Q: The target is human nucleoredoxin-like protein 2 (NXNL2): MVDILGERHLVTCKGATVEAEAALQNKVVALYFAAARCAPSRDFTPLLCDFYTALVAEARRPAPFEVVFVSADGSSQEMLDFMRELHGAWLALPFHDPYRHELRKRYNVTAIPKLVIVKQNGEVITNKGRKQIRERGLACFQDWVEAADIFQNFSV

The starting antibody Fv, numbered sequentially along each chain, is: VH: QVQLVQSGAEVKKPGSSVKVSCKASGGTFSSYAIHWVRQAPGQGLEWMGEIIPIFGTADYNQRFKGRVTITADESTSTAYMELSSLRSEDTAVYYCARDSEYYDWAFDIWGQGTLVTVSS VL: DIVMTQTPLSLSVTPGQPASISCRSSQSLLYSDGETYLHWYLQKPGQSPQLLIYEVSNRFSGVPDRFSGSGSGTDFTLKISRVEAEDVGVYYCMQSIELPYTFGQGTKLEIK

A: All structures and binding outcomes here come from computation rather than measurement.

Q: How does H:E50V+L:I97T+L:L99W fare, in CDR-H2 and CDR-L3?

A: It is predicted to impair binding. H:E50 grazes N108 and T110 (residues without a chain prefix are the target's), whereas valine holds no contact. L:L99 brushes N108, and tryptophan adds only a faint touch on T110. Position L:97 stays disengaged. Elsewhere, packing against A111, E123 and V124 is lost.

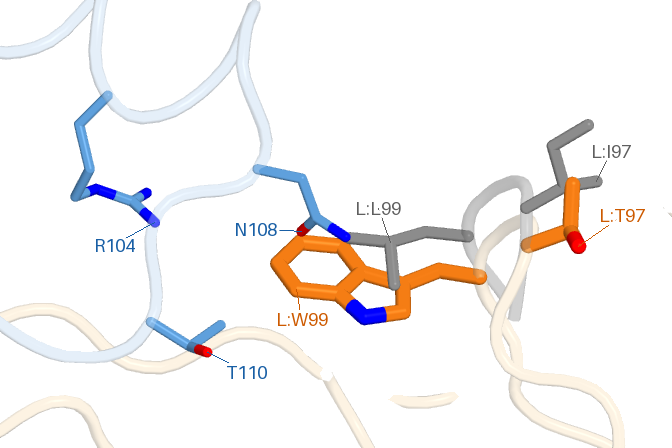
L:L99W and L:I97T are shown with target R104, N108 and T110, old side chains in gray, new in orange and target residues in blue. In every panel, a dashed line is a polar contact in that particular model; only those that persist from model to model count as bonds in the text.

Q: What about just L:I97T+L:L99W?

A: This mutant ranks slightly lower than the start. L:W99 now rests against N108 and hydrogen-bonds to it, but CDR-L1 again loses packing on E123 and V124. The milder loss suggests that H:E50V carries a cost of its own.

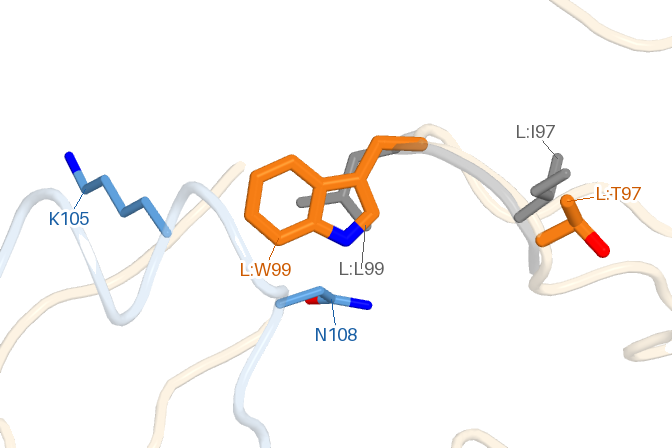
L:L99W and L:I97T appear with target K105 and N108.

Q: And H:D104E+L:I97T+L:L99W, which brings in CDR-H3?

A: That is a predicted loss against the start. H:D104 forms salt bridges with K114 and K128, while glutamate keeps only the link to K114. Since the light-chain pair alone costs little, the longer acid probably fits less well between these lysines, even though H:D59 picks up a bridge to K105.

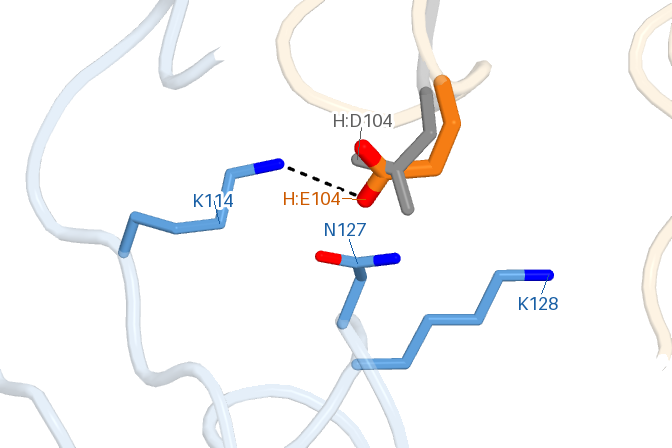
H:D104E is shown with target K114, N127 and K128.

Q: What does L:I97T+L:L99Y+L:Y101W do, all within CDR-L3?

A: It ranks lower, so the start remains the running best. L:Y99 gains packing and a hydrogen bond at N108, but the bond from L:Y101 to that residue disappears, and tryptophan finds no lasting partner. The larger ring may fit poorly there, though the mutations' effects cannot be separated.

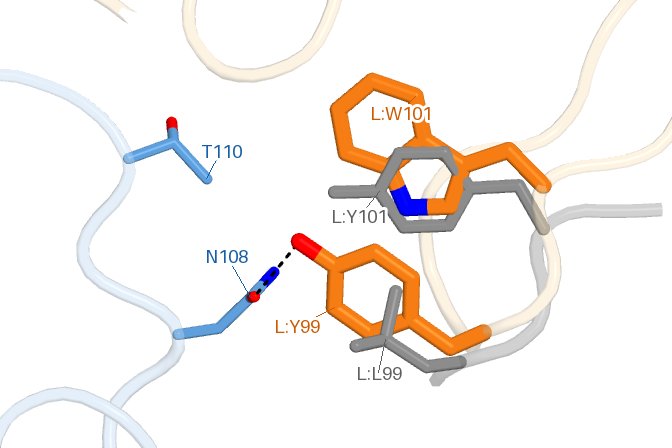
L:L99Y and L:Y101W appear with target N108 and T110.

Q: How about H:T28D+H:F55W, in CDR-H1 and CDR-H2?

A: The pair is predicted to improve binding and becomes the running best. H:F55 lies against A72, R104 and I112. Tryptophan gives up I112 but spreads across F33, S71, A72, R100, H101 and R104. Position H:28 has no stable contact before or after. The broader ring plausibly covers this patch better, although neither mutation is tested alone.

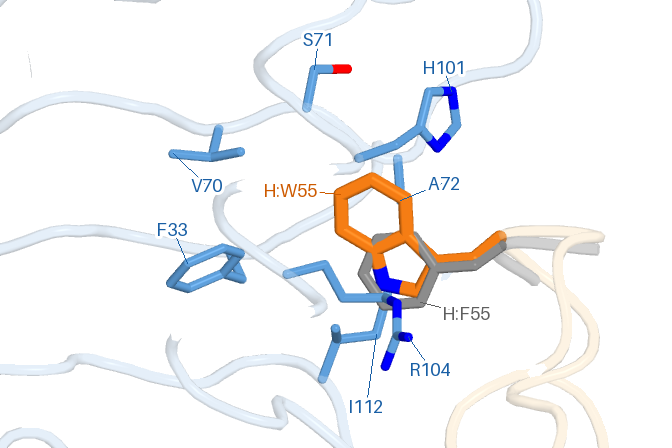
H:F55W is shown with target F33, V70, S71, A72, H101, R104 and I112.

Q: What happens with H:Y102E in CDR-H3?

A: The ranking is essentially unchanged, and the mutation is not kept. Glutamate forms a salt bridge with R134 where tyrosine has no regular partner. However, the backbone hydrogen bond between H:A33 and T110 goes, along with CDR-H1 packing on A111 and I112, which may cancel the benefit.

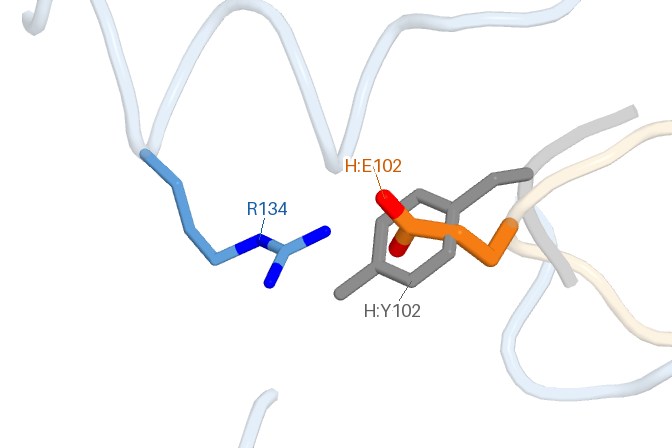
H:Y102E appears with target R134.

Q: And H:T57E in CDR-H2?

A: It ranks about level with the running best, which stays. Threonine only skims H101 and R104. The longer, charged glutamate lies against both, hydrogen-bonding to H101 and forming a salt bridge with R104. Meanwhile, H:E101 trades its R130 salt bridge for a backbone hydrogen bond, and some packing on S71 and T110 goes, perhaps evening things out.

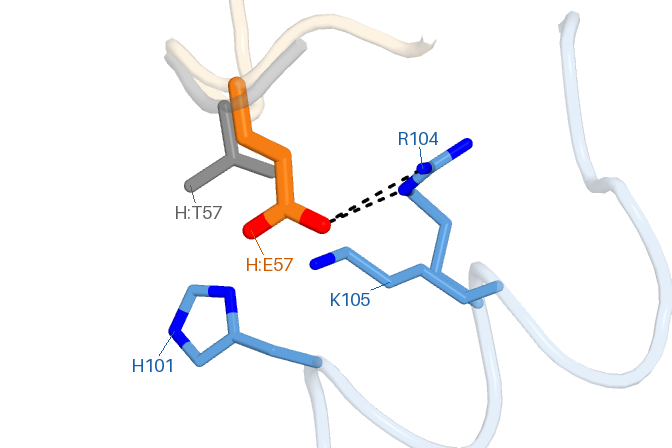
H:T57E is shown with target H101, R104 and K105.

Q: What comes of H:S100T+H:Y102E, both in CDR-H3?

A: Predicted binding hardly moves, and neither is carried forward. Threonine adds a glancing contact with A111 that serine lacks. H:E102 again pairs with R134, and H:A33 again loses its backbone bond to T110, suggesting the same trade-off as with H:Y102E alone.

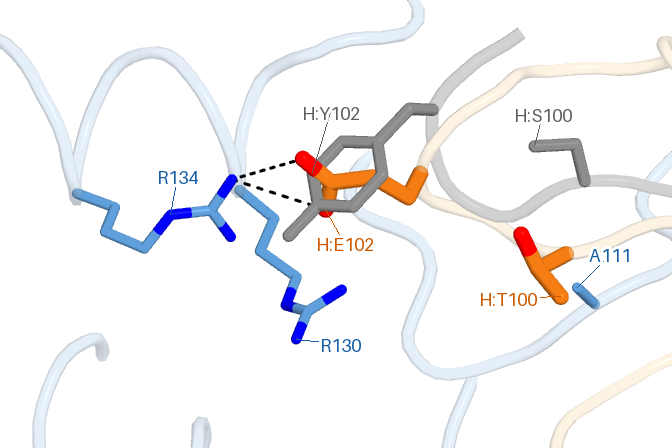
H:Y102E and H:S100T appear with target A111, R130 and R134.

Q: What does the CDR-H3 charge reversal H:E101K do?

A: It makes little predicted difference, so the running best stands. Glutamate's packing and salt bridge with R130 vanish, and lysine holds nothing in their place. That bridge seems to contribute little overall, as can happen when water competes for charged groups.

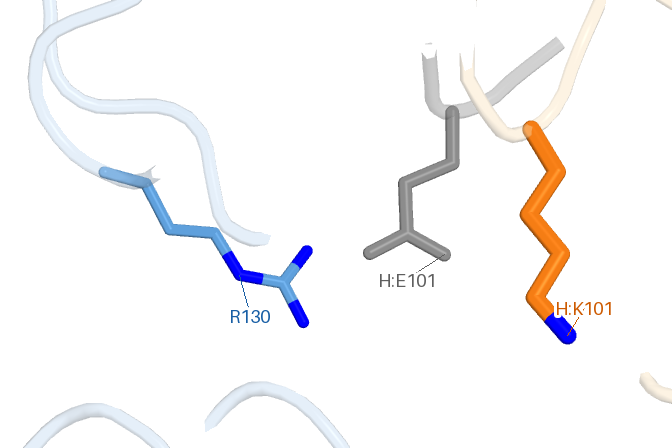
H:E101K is shown with target R130.

Q: How does H:D28T+H:W55F+H:W105F fare, across the heavy-chain loops?

A: It ranks far lower. In the running best, H:W55 covers the patch around A72, while H:W105 lies against N108, T110 and N127 and hydrogen-bonds to the N108 backbone. The mutant cannot be placed reliably on the target, so its contacts offer no explanation. It amounts to the start plus H:W105F, and the size of the drop suggests that this mutation adds to the cost of the reversions.

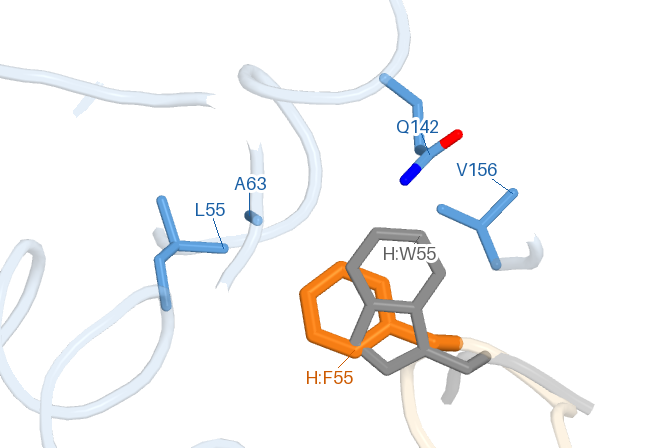
H:W55F is shown with target residues L55, A63, Q142 and V156, the old binder overlaid on the new pose.

Q: What about H:Y103G in CDR-H3?

A: A slight predicted gain makes this the running best. Tyrosine has no persistent contact, but with glycine the backbone at both H:102 and H:103 hydrogen-bonds to K114, while H:D104 loses its bridge to that lysine. Glycine's flexibility may let the loop turn its carbonyls toward the positive charge.

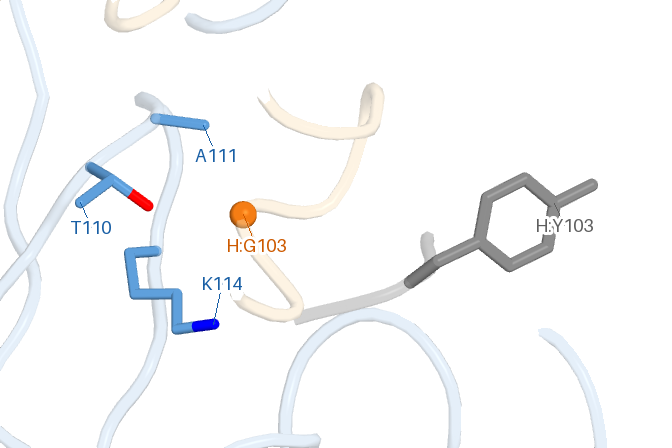
H:Y103G appears with target T110, A111 and K114, the old binder overlaid on the new pose.

Q: And H:W105S, in the same loop?

A: This mutation is predicted to impair binding and is dropped. Serine merely brushes T110, giving up tryptophan's packing on N108 and T110 and its bond to the N108 backbone. The H:D59 salt bridge to R104 also goes. The site appears to favor a large ring that can donate a hydrogen bond, a combination neither serine nor phenylalanine offers.

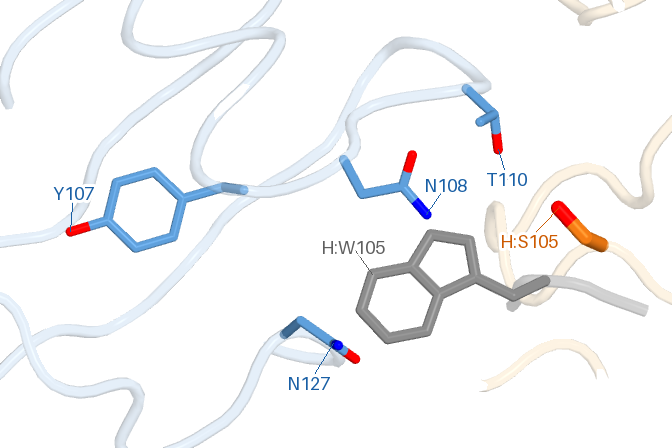
H:W105S is shown with target Y107, N108, T110 and N127.

Q: What happens with H:I52L+H:I54V+H:T57E, all in CDR-H2?

A: It ranks slightly higher and becomes the running best. Leucine at H:52 keeps T110 and exchanges R104 for V109. The smaller valine at H:54 retains C38, A72 and I112, loses packing on A35 and R37, and gains a backbone hydrogen bond to R37. Position H:57 goes from grazing R104 to packing and hydrogen bonding at H101. Elsewhere, H:W55 also bonds to H101, and H:D28 to the A39 backbone. Since H:T57E alone is neutral in an earlier background, the reshaped hydrophobic pair may help, but no single mutation can take the credit.

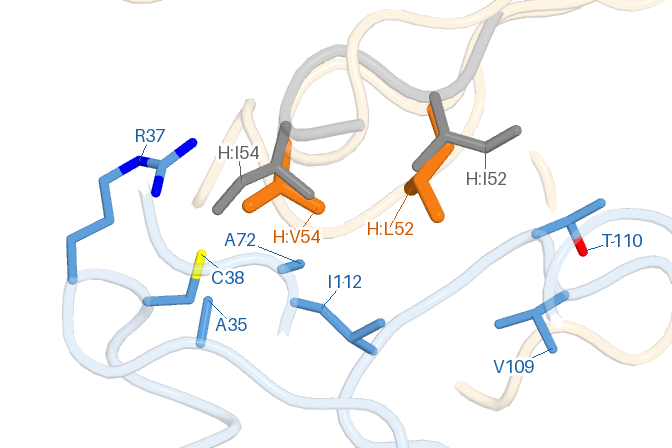
H:I54V and H:I52L appear with target A35, R37, C38, A72, V109, T110 and I112.

Q: How about H:D28W+L:Y101N, in CDR-H1 and CDR-L3?

A: The prediction is roughly a tie, and the running best stays. H:D28's bond to A39 and packing on P40 disappear, as does L:Y101's bond to N108, and neither replacement engages the target. Those contacts may be dispensable, or offset by new ones such as an H:E57 salt bridge to R104 and L:L99 packing against N108.

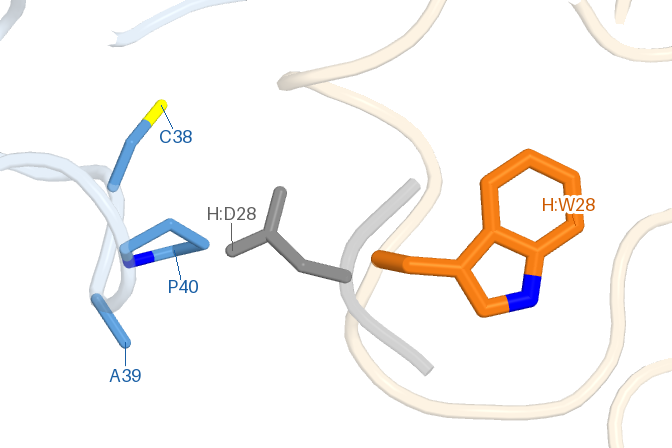
H:D28W is shown with target C38, A39 and P40.

Q: Which design is best overall?

A: The one carrying H:T28D+H:I52L+H:I54V+H:F55W+H:T57E+H:Y103G, with the light chain unchanged. It ranks far higher than the start, and its interface is confidently predicted.

Its sequence is: VH: QVQLVQSGAEVKKPGSSVKVSCKASGGDFSSYAIHWVRQAPGQGLEWMGEILPVWGEADYNQRFKGRVTITADESTSTAYMELSSLRSEDTAVYYCARDSEYGDWAFDIWGQGTLVTVSS VL: DIVMTQTPLSLSVTPGQPASISCRSSQSLLYSDGETYLHWYLQKPGQSPQLLIYEVSNRFSGVPDRFSGSGSGTDFTLKISRVEAEDVGVYYCMQSIELPYTFGQGTKLEIK

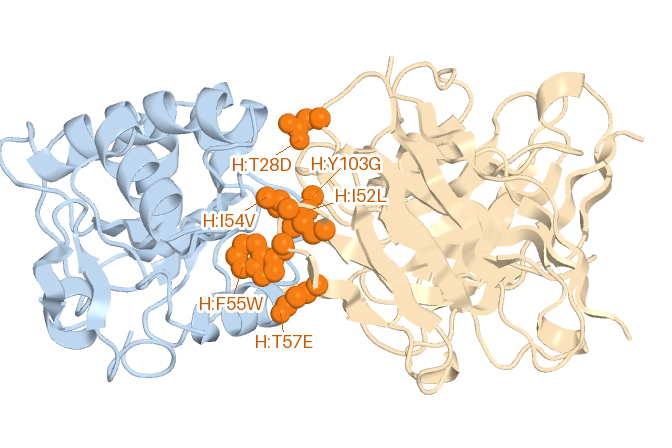
The whole final complex shows the target in pale blue and the binder in pale orange, with side chains that differ from the start as orange spheres.

Q: So what does this target want from a binder?

A: The predictions favor a heavy-chain grip on the stretch from N108 to I112, with backbone hydrogen bonds from H:S31 and H:A33 and a tryptophan at H:105. In CDR-H2, the favored combination has tryptophan at H:55 against A72, H101 and R104, aliphatic side chains at H:52 and H:54, and glutamate at H:57. Glycine at H:103 appears to suit backbone bonding to K114. Acids meet the basic surface, notably H:E50 at R104 and the short H:D104 at K128.

The predictions argue against shrinking H:W105 and, less directly, against valine at H:50, glutamate at H:104 and the bulkier CDR-L3 combinations. Adding a salt bridge to R134 or removing the one to R130 scarcely changes predicted binding, so a new charge pair needs weighing against whatever shifts elsewhere.